The target is the bacterial enzyme 2-amino-4-hydroxy-6-hydroxymethyldihydropteridine pyrophosphokinase.

Target sequence: MTEAEYSCLDHVSGIISYIGIGSNLGNPVEMCLDAVRRIASVDGIALLRCSSLYRTEPFGLKNQDWFVNAVAEVRTSLSARKLLQTLMQIEREMGRVREIHWGPRVIDLDILLFGQEVIKEDDLVIPHPELHKRRFVLVPLNELASYAIHPAFGVSVKGLMQRLQDDSRVERISIT

Starting binder sequence: QDDDDDDDLADLINRAIQLIIEAQDIMRSDDSIAERLRRLRRFRRRVREDDNDLMYLVYNDITSHITRLERRL

Co-folded model of the target and the binder:
């Protein structure tokens, strides 16, 4: 992009948002990447970066499917409500069965942060309530945005990582 | 090292993500519709020739962009 093009985007630039991505069904690596692709294709969303993919072992029961988690950093002109609706639509398109309360979910998409907004509505809570509690959220988020501030706590993502009491294993997916 | 394909999963994932971003950048460029189509078609051919197992996701993404632009001609 040219320098002039960047200057124009500053006037109509969207909000930086971080989207949590998780899957434990089918081929979860491919599902997470397909979710990233679908997010990047939405009008009003520009994918800026995506974290490494991470594998999380199930707690307690060893025969449960493994999770794959990642975080996408986007710039969006959508409102937080519209972003939520868009992410829910992507989840549906990827195979969620809507008429079954606990039906199989191929992908989970969550708004972690939306600029510096604090929103507490029945079906929209930002920052995400689990953000500061789970290594599978904080590890990939910290990879992208260690200095981002949690607007409700006034603490950076790095600071939240240092305070974290979750001992679960979260391992970056890599192959020797 | 030249005969290492892209079977390191982390490298395959990072490559696929970078290519998704590259296609998005072409779509958002100031180029004319015709020029963006030319760039995307060349890009898609390059992706089809890539041995990376995740490239079908990128190929499908580029095809969606191309289809969207073709409706505007």
């Amino acid at each position: 992009m040219t320098e002039a093009e960047y200057s124009c985007l500053d006037h109509v630039s969207g909000i930086i948002s971080y989207i949590g991505i998780g899957s434990n069904l089918g081929n979860p690596v491919e599902m997470c990447l397909d979710a990233v692709r679908r997010i990047a294709s939405v009008d009003g969303i520009a994918l800026l970066r995506c974290s490494s993919l991470y594998r999380t072992e199930p707690f307690g029961l060893k025969n449960q499917d493994w999770f794959v988690n990642a975080v996408a950093e986007v710039r969006t002109s959508l409102s937080a409500r519209k972003l939520l609706q868009t992410l829910m639509q992507i989840e549906r398109e990827m195979g969620r069965v809507r008429e079954i309360h606990w039906g199989p979910r191929v992908i989970d998409l969550d708004i972690l942060l939306f600029g510096q907004e604090v929103i507490k509505e029945d079906d929209l809570v930002i920052p995400h309530p689990e953000l500061h509690k789970r290594r599978f959220v904080l590890v990939p988020l910290n990879e992208l945005a260690s200095y981002a501030i949690h607007p409700a706590f006034g603490v950076s993502v790095k600071g939240l990582m240092q305070r974290l009491q979750d001992d679960s294993r979260v391992e970056r997916i890599s192959i020797t | 090292q030249d005969d290492d394909d892209d079977d390191d999963l982390a490298d395959l994932i990072n490559r696929a993500i970078q290519l998704i971003i590259e296609a998005q950048d072409i779509m958002r460029s100031d180029d004319s519709i015709a020029e963006r189509l030319r760039r995307l078609r060349r890009f898609r051919r390059r992706v089809r020739e890539d041995d990376n197992d995740l490239m079908y996701l990128v190929y499908n993404d580029i095809t969606s962009h191309i289809t969207r632009l073709e409706r505007r001609l």

Every structure and binding outcome here comes from prediction, and none has been measured.

What happens when the starting binder is changed from S to D at position 64, in its third helix?

Prediction: The design is far more likely to bind, by the model. S64 has no steady contact with the target, whereas D64 forms a salt bridge with target R37. Pairing a carboxylate with this arginine probably explains the gain, which comes even though binder Y56 and D61 lose their hydrogen bonds to target E30 and S41. This design becomes the reference, the best so far, on which further mutations are made.

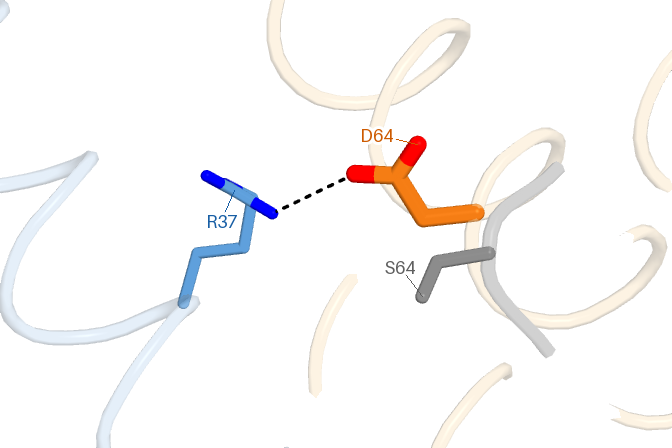
S to D at position 64 beside target R37, with the old side chain gray, the new one orange and target residues blue. Dashes in these pictures mark polar contacts in a single prediction; the description keeps to bonds found in a majority of the models.

How does the reference respond to I to F at position 21, in the first helix?

Prediction: The predicted effect is strongly negative. Binder I21 packs against target L47, but with F21 the model finds no reliable way to place the binder. The ring may be too bulky for a spot that suits isoleucine. I21 stays.

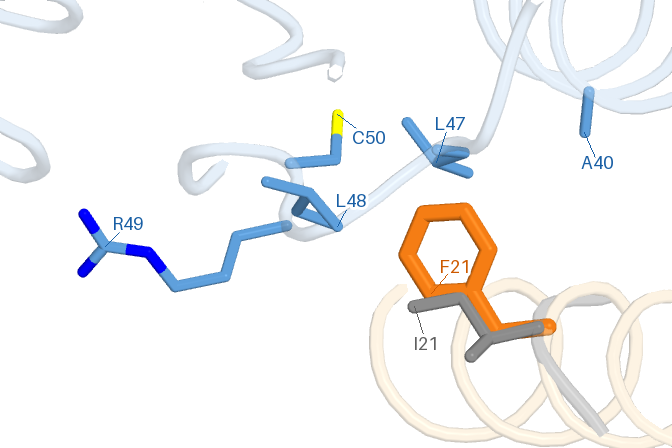
I to F at position 21, with the variant laid onto the earlier design's pose, near target A40, L47, L48, R49 and C50.

What comes of combining D to E at position 7, D to E at position 8 and L to K at position 57?

Prediction: Predicted affinity is lower. Neither new glutamate, both in the binder's opening loop, holds a steady contact. In the third helix, L57 lies against target L33, D34 and R37, while K57 keeps only R37 and brings a like charge close to it. The salt bridge from binder D64 also disappears. The lysine is the likeliest cause, though it is not tested alone, and all three mutations are dropped.

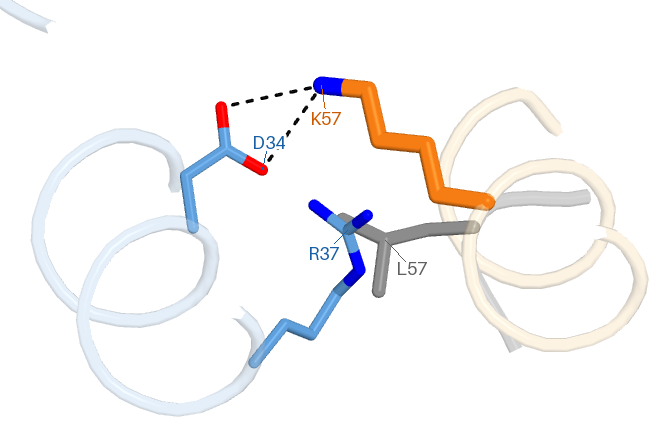
L to K at position 57, with the old binder laid onto the new pose, near target D34 and R37.

What does D to T at position 8 do?

Prediction: The mutation is predicted to be harmless, with no benefit either. Binder D8 only grazes target S174, and T8 has no lasting contact, so little seems to depend on this loop side chain. The reference is unchanged.

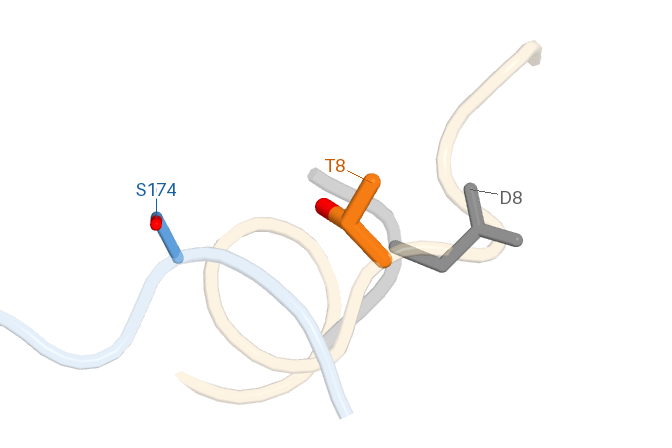
D to T at position 8, shown with target S174.

How does the binder fare with I to L at position 17, in the first helix?

Prediction: It is much less likely to bind, by the model. Binder I17 rests on target L33 and C50. L17 keeps both and reaches V36, but the pose shifts. Binder Y56 regains its hydrogen bond to target E30, while binder L9 and L57 lose contact with target T176 and R37, respectively. Leucine branches farther from the backbone than isoleucine, which may seat the helix less well, although the contacts alone do not account for so large a drop. I17 is kept.

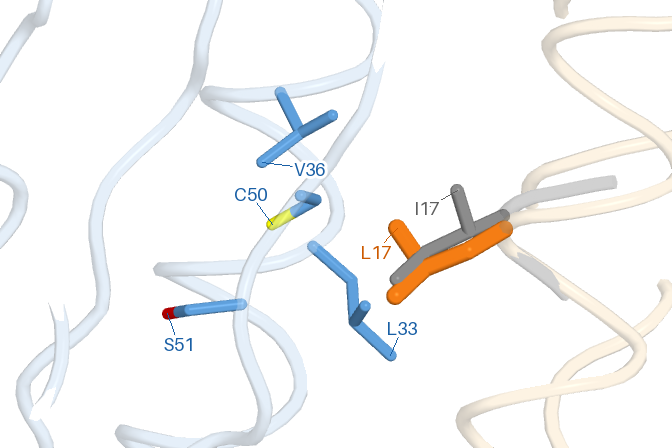
I to L at position 17, among target L33, V36, C50 and S51.

What follows from N to K at position 60, in the third helix?

Prediction: Predicted affinity is higher. Binder N60 makes no steady contact, whereas K60 puts a positive charge near target R37, and binder L9 loses its contact with target T176. These changes do not explain the gain. Lysine favors helices more than asparagine does and could pair with binder D64 one turn away, but that is conjecture. This design becomes the reference.

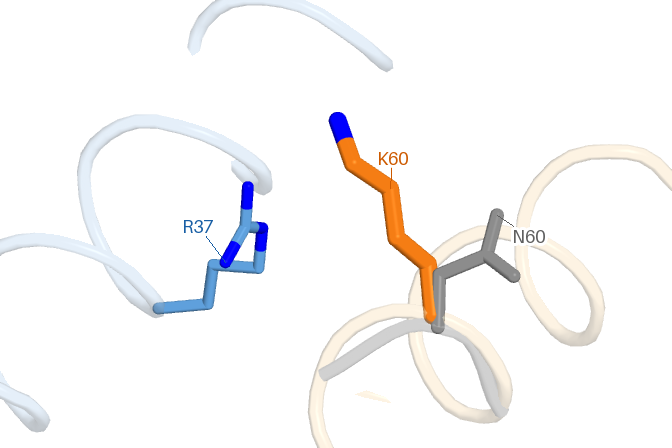
N to K at position 60, shown with target R37.

With K60 in place, what is the effect of D to T at position 8?

Prediction: The predicted effect is again neutral. Neither the aspartate nor the threonine engages the target steadily, and the reference keeps D8.

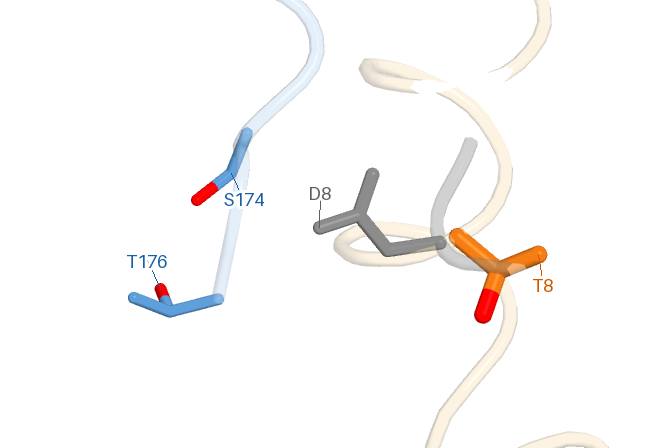
D to T at position 8, shown with target S174 and T176.

What happens with I to Y at position 20, R to M at position 28 and D to T at position 64 together?

Prediction: The set is predicted to be very harmful. In the reference, first-helix residues I20 and R28 pack against target R37 and A46, respectively, and D64 pairs with R37. The variant has no dependable pose. Threonine cannot form that salt bridge, a plausible cause given the earlier gain from D64, but the other two mutations may share the blame. None is carried forward.

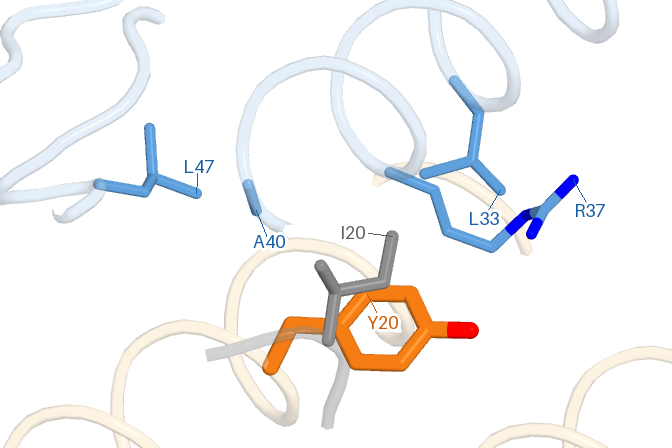
I to Y at position 20, near target L33, R37, A40 and L47.

What about D to T at position 8, I to F at position 20 and R to L at position 28?

Prediction: This design is more likely to bind, by the model. Binder F20 lies against target R37 as I20 did, L28 only brushes target A46, and T8 lightly touches target S174 and I175. The pose shifts: binder Y56 hydrogen bonds to target E30, binder D53 no longer sits near that like charge, and binder K60 packs against R37 while L57 leaves it.

An aromatic ring offers arginine a broad face, which may help, but no single mutation can be credited. T8 did nothing alone, which points toward position 20, position 28 or the combination. All three enter the new reference.

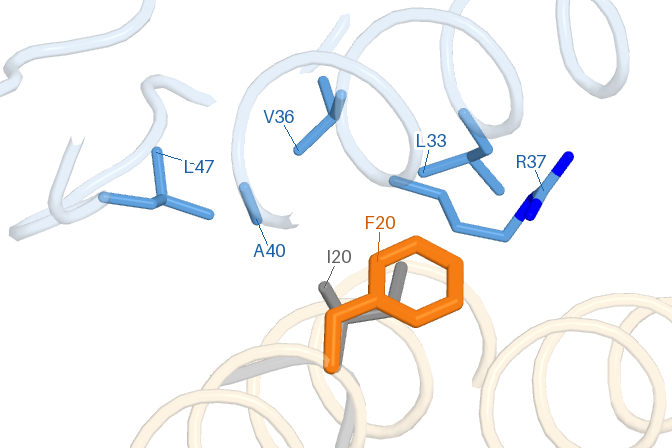
I to F at position 20, near target L33, V36, R37, A40 and L47.

How does the third helix take L to A at position 54, L to Y at position 57 and K to F at position 60?

Prediction: Predicted affinity is far lower. In the reference, binder L54 and L57 both cover target L33, L57 also meets D34, and K60 lies along R37. The variant cannot be placed with confidence. Shrinking one leucine while adding two rings probably spoils the fit of this helix, though the individual effects cannot be separated. The reference stands.

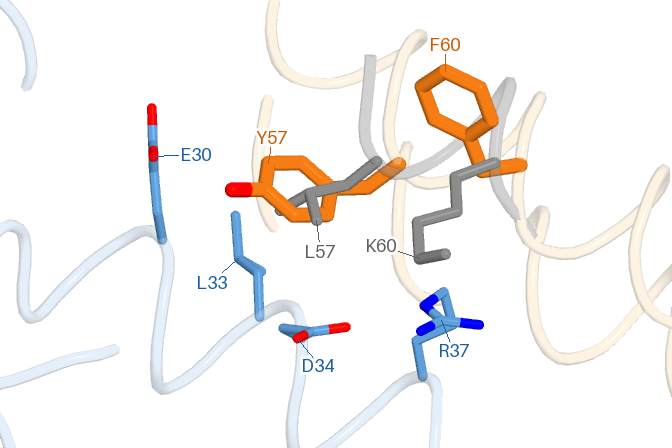
L to Y at position 57 and K to F at position 60, near target E30, L33, D34 and R37.

What is the result of D to E at position 7 alone?

Prediction: The model sees essentially no change in the likelihood of binding. Binder D7 has no steady contact, and the longer E7 just grazes target T176. The mutation is not kept, but it adds to the suspicion that K57 caused the earlier loss in the design containing both.

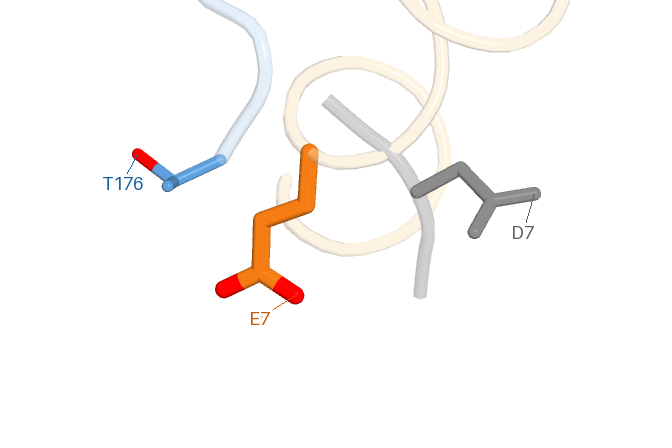
D to E at position 7, shown with target T176.

What do L to G at position 9, A to M at position 10 and F to L at position 20 do to the first helix?

Prediction: Together they are predicted to be harmless. Binder G9 gives up the leucine's packing against target I173 and only skims T176, M10 loses the alanine's contact with target S174, and L20 still meets target R37. The pose shifts, and binder Y56 and K60 lose their packing, along with the Y56 hydrogen bond.

In exchange, binder D11 reaches target S174, and binder L12 packs against target I175 and forms a backbone-to-backbone hydrogen bond with it. These contacts may offset the losses, suggesting that the end of the target chain can be held in more than one way. The reference remains.

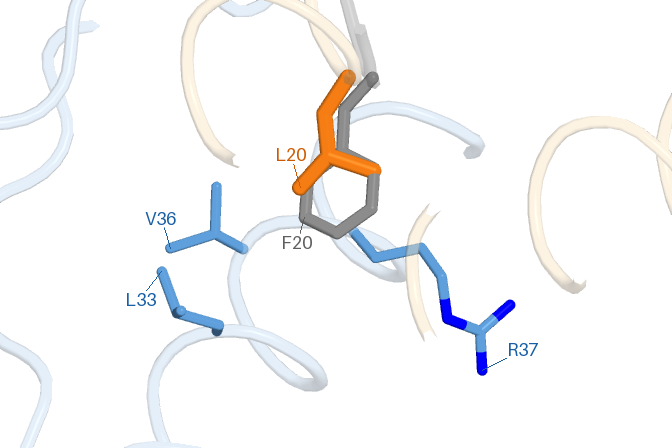
F to L at position 20, near target L33, V36 and R37.

How does N to Q at position 14, also in the first helix, turn out?

Prediction: Predicted affinity is about the same. Binder N14 has no steady partner, and the longer Q14 reaches target C50, S51 and S52 only faintly, apparently too little to matter. N14 stays.

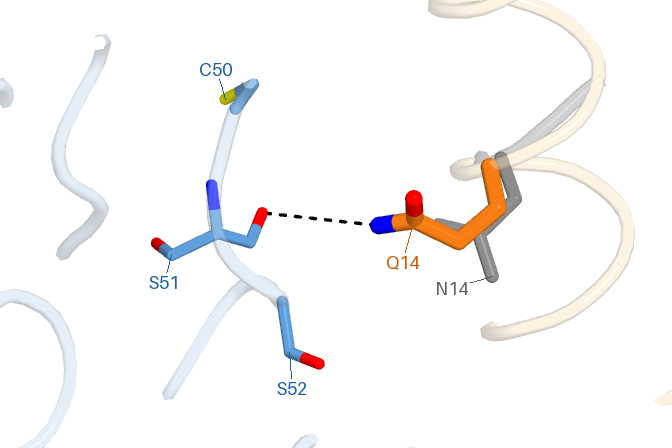
N to Q at position 14, beside target C50, S51 and S52.

What does A to D at position 10 bring?

Prediction: The predicted effect is neutral. Binder D10 sits against target S174 just as A10 does, so this spot seems to accept a charge without rewarding it. The reference keeps A10.

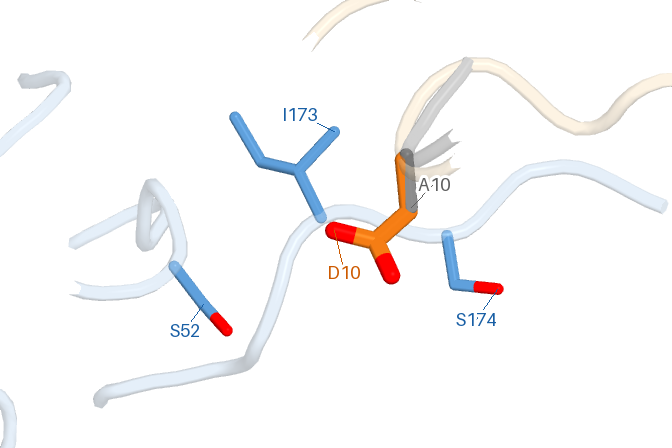
A to D at position 10, near target S52, I173 and S174.

What happens with L to F at position 57?

Prediction: The mutation is predicted to be harmful. Binder F57 keeps the leucine's contacts with target L33 and D34 and adds E30. However, binder I13 loses its packing against L33, and binder Y56 loses both its packing and its hydrogen bond with E30. The larger ring probably disturbs how its neighbors sit on the target. L57 is retained.

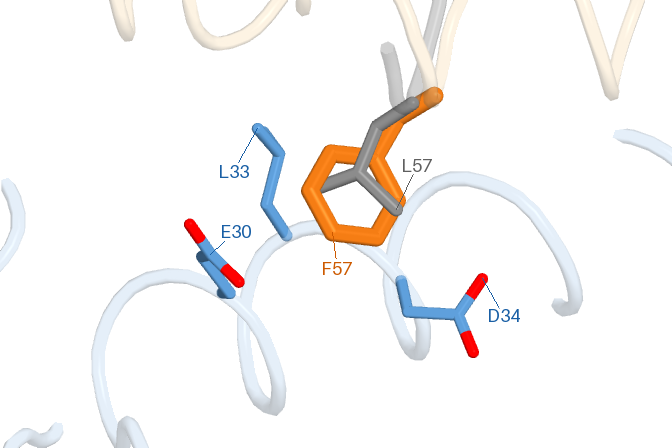
L to F at position 57, near target E30, L33 and D34.

The best design overall carries T8, F20, L28, K60 and D64. Its modelled interface is confident, and it is far more likely to bind than the starting binder, by the model.

Final binder sequence: QDDDDDDTLADLINRAIQLFIEAQDIMLSDDSIAERLRRLRRFRRRVREDDNDLMYLVYKDITDHITRLERRL

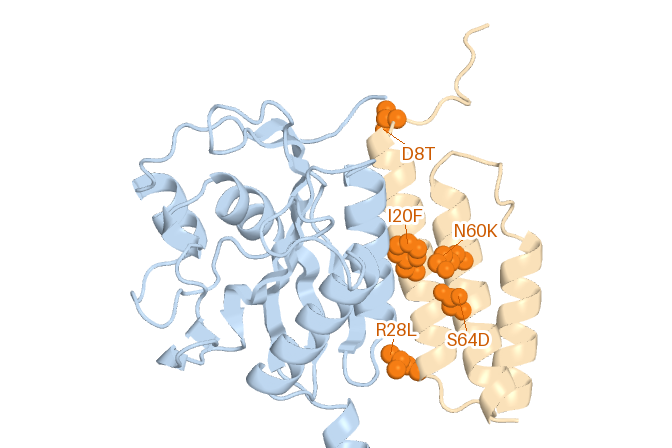
The whole final complex, with the target pale blue, the binder pale orange and the side chains that differ from the start as orange spheres.

For this target, the predictions favor a binder whose first and third helices lay closely fitting aliphatic side chains on the surface around target L33, L47 and C50. Binder I13, I17, L54 and L57 gather around L33, while I21 meets L47 and Q24 hydrogen bonds to that residue's backbone. Shape appears to matter as much as hydrophobicity, since leucine at 17 and phenylalanine at 21 or 57 each lower predicted affinity.

Target R37 is the other focus. The predictions favor aspartate at binder position 64 to pair with it, the clearest single gain, and a hydrophobic side chain at 20 to lie against it, with phenylalanine in the best design and leucine tolerated in one combination. They also favor lysine at 60, for reasons the contacts leave open, while designs with lysine at 57 or threonine at 64 fare worse, each alongside other mutations. The hydrogen bond from binder Y56 to target E30 appears in both better and worse designs, so it is a poor guide by itself. Binder positions 7, 8, 10 and 14 tolerate the single mutations tried and offer little predicted gain.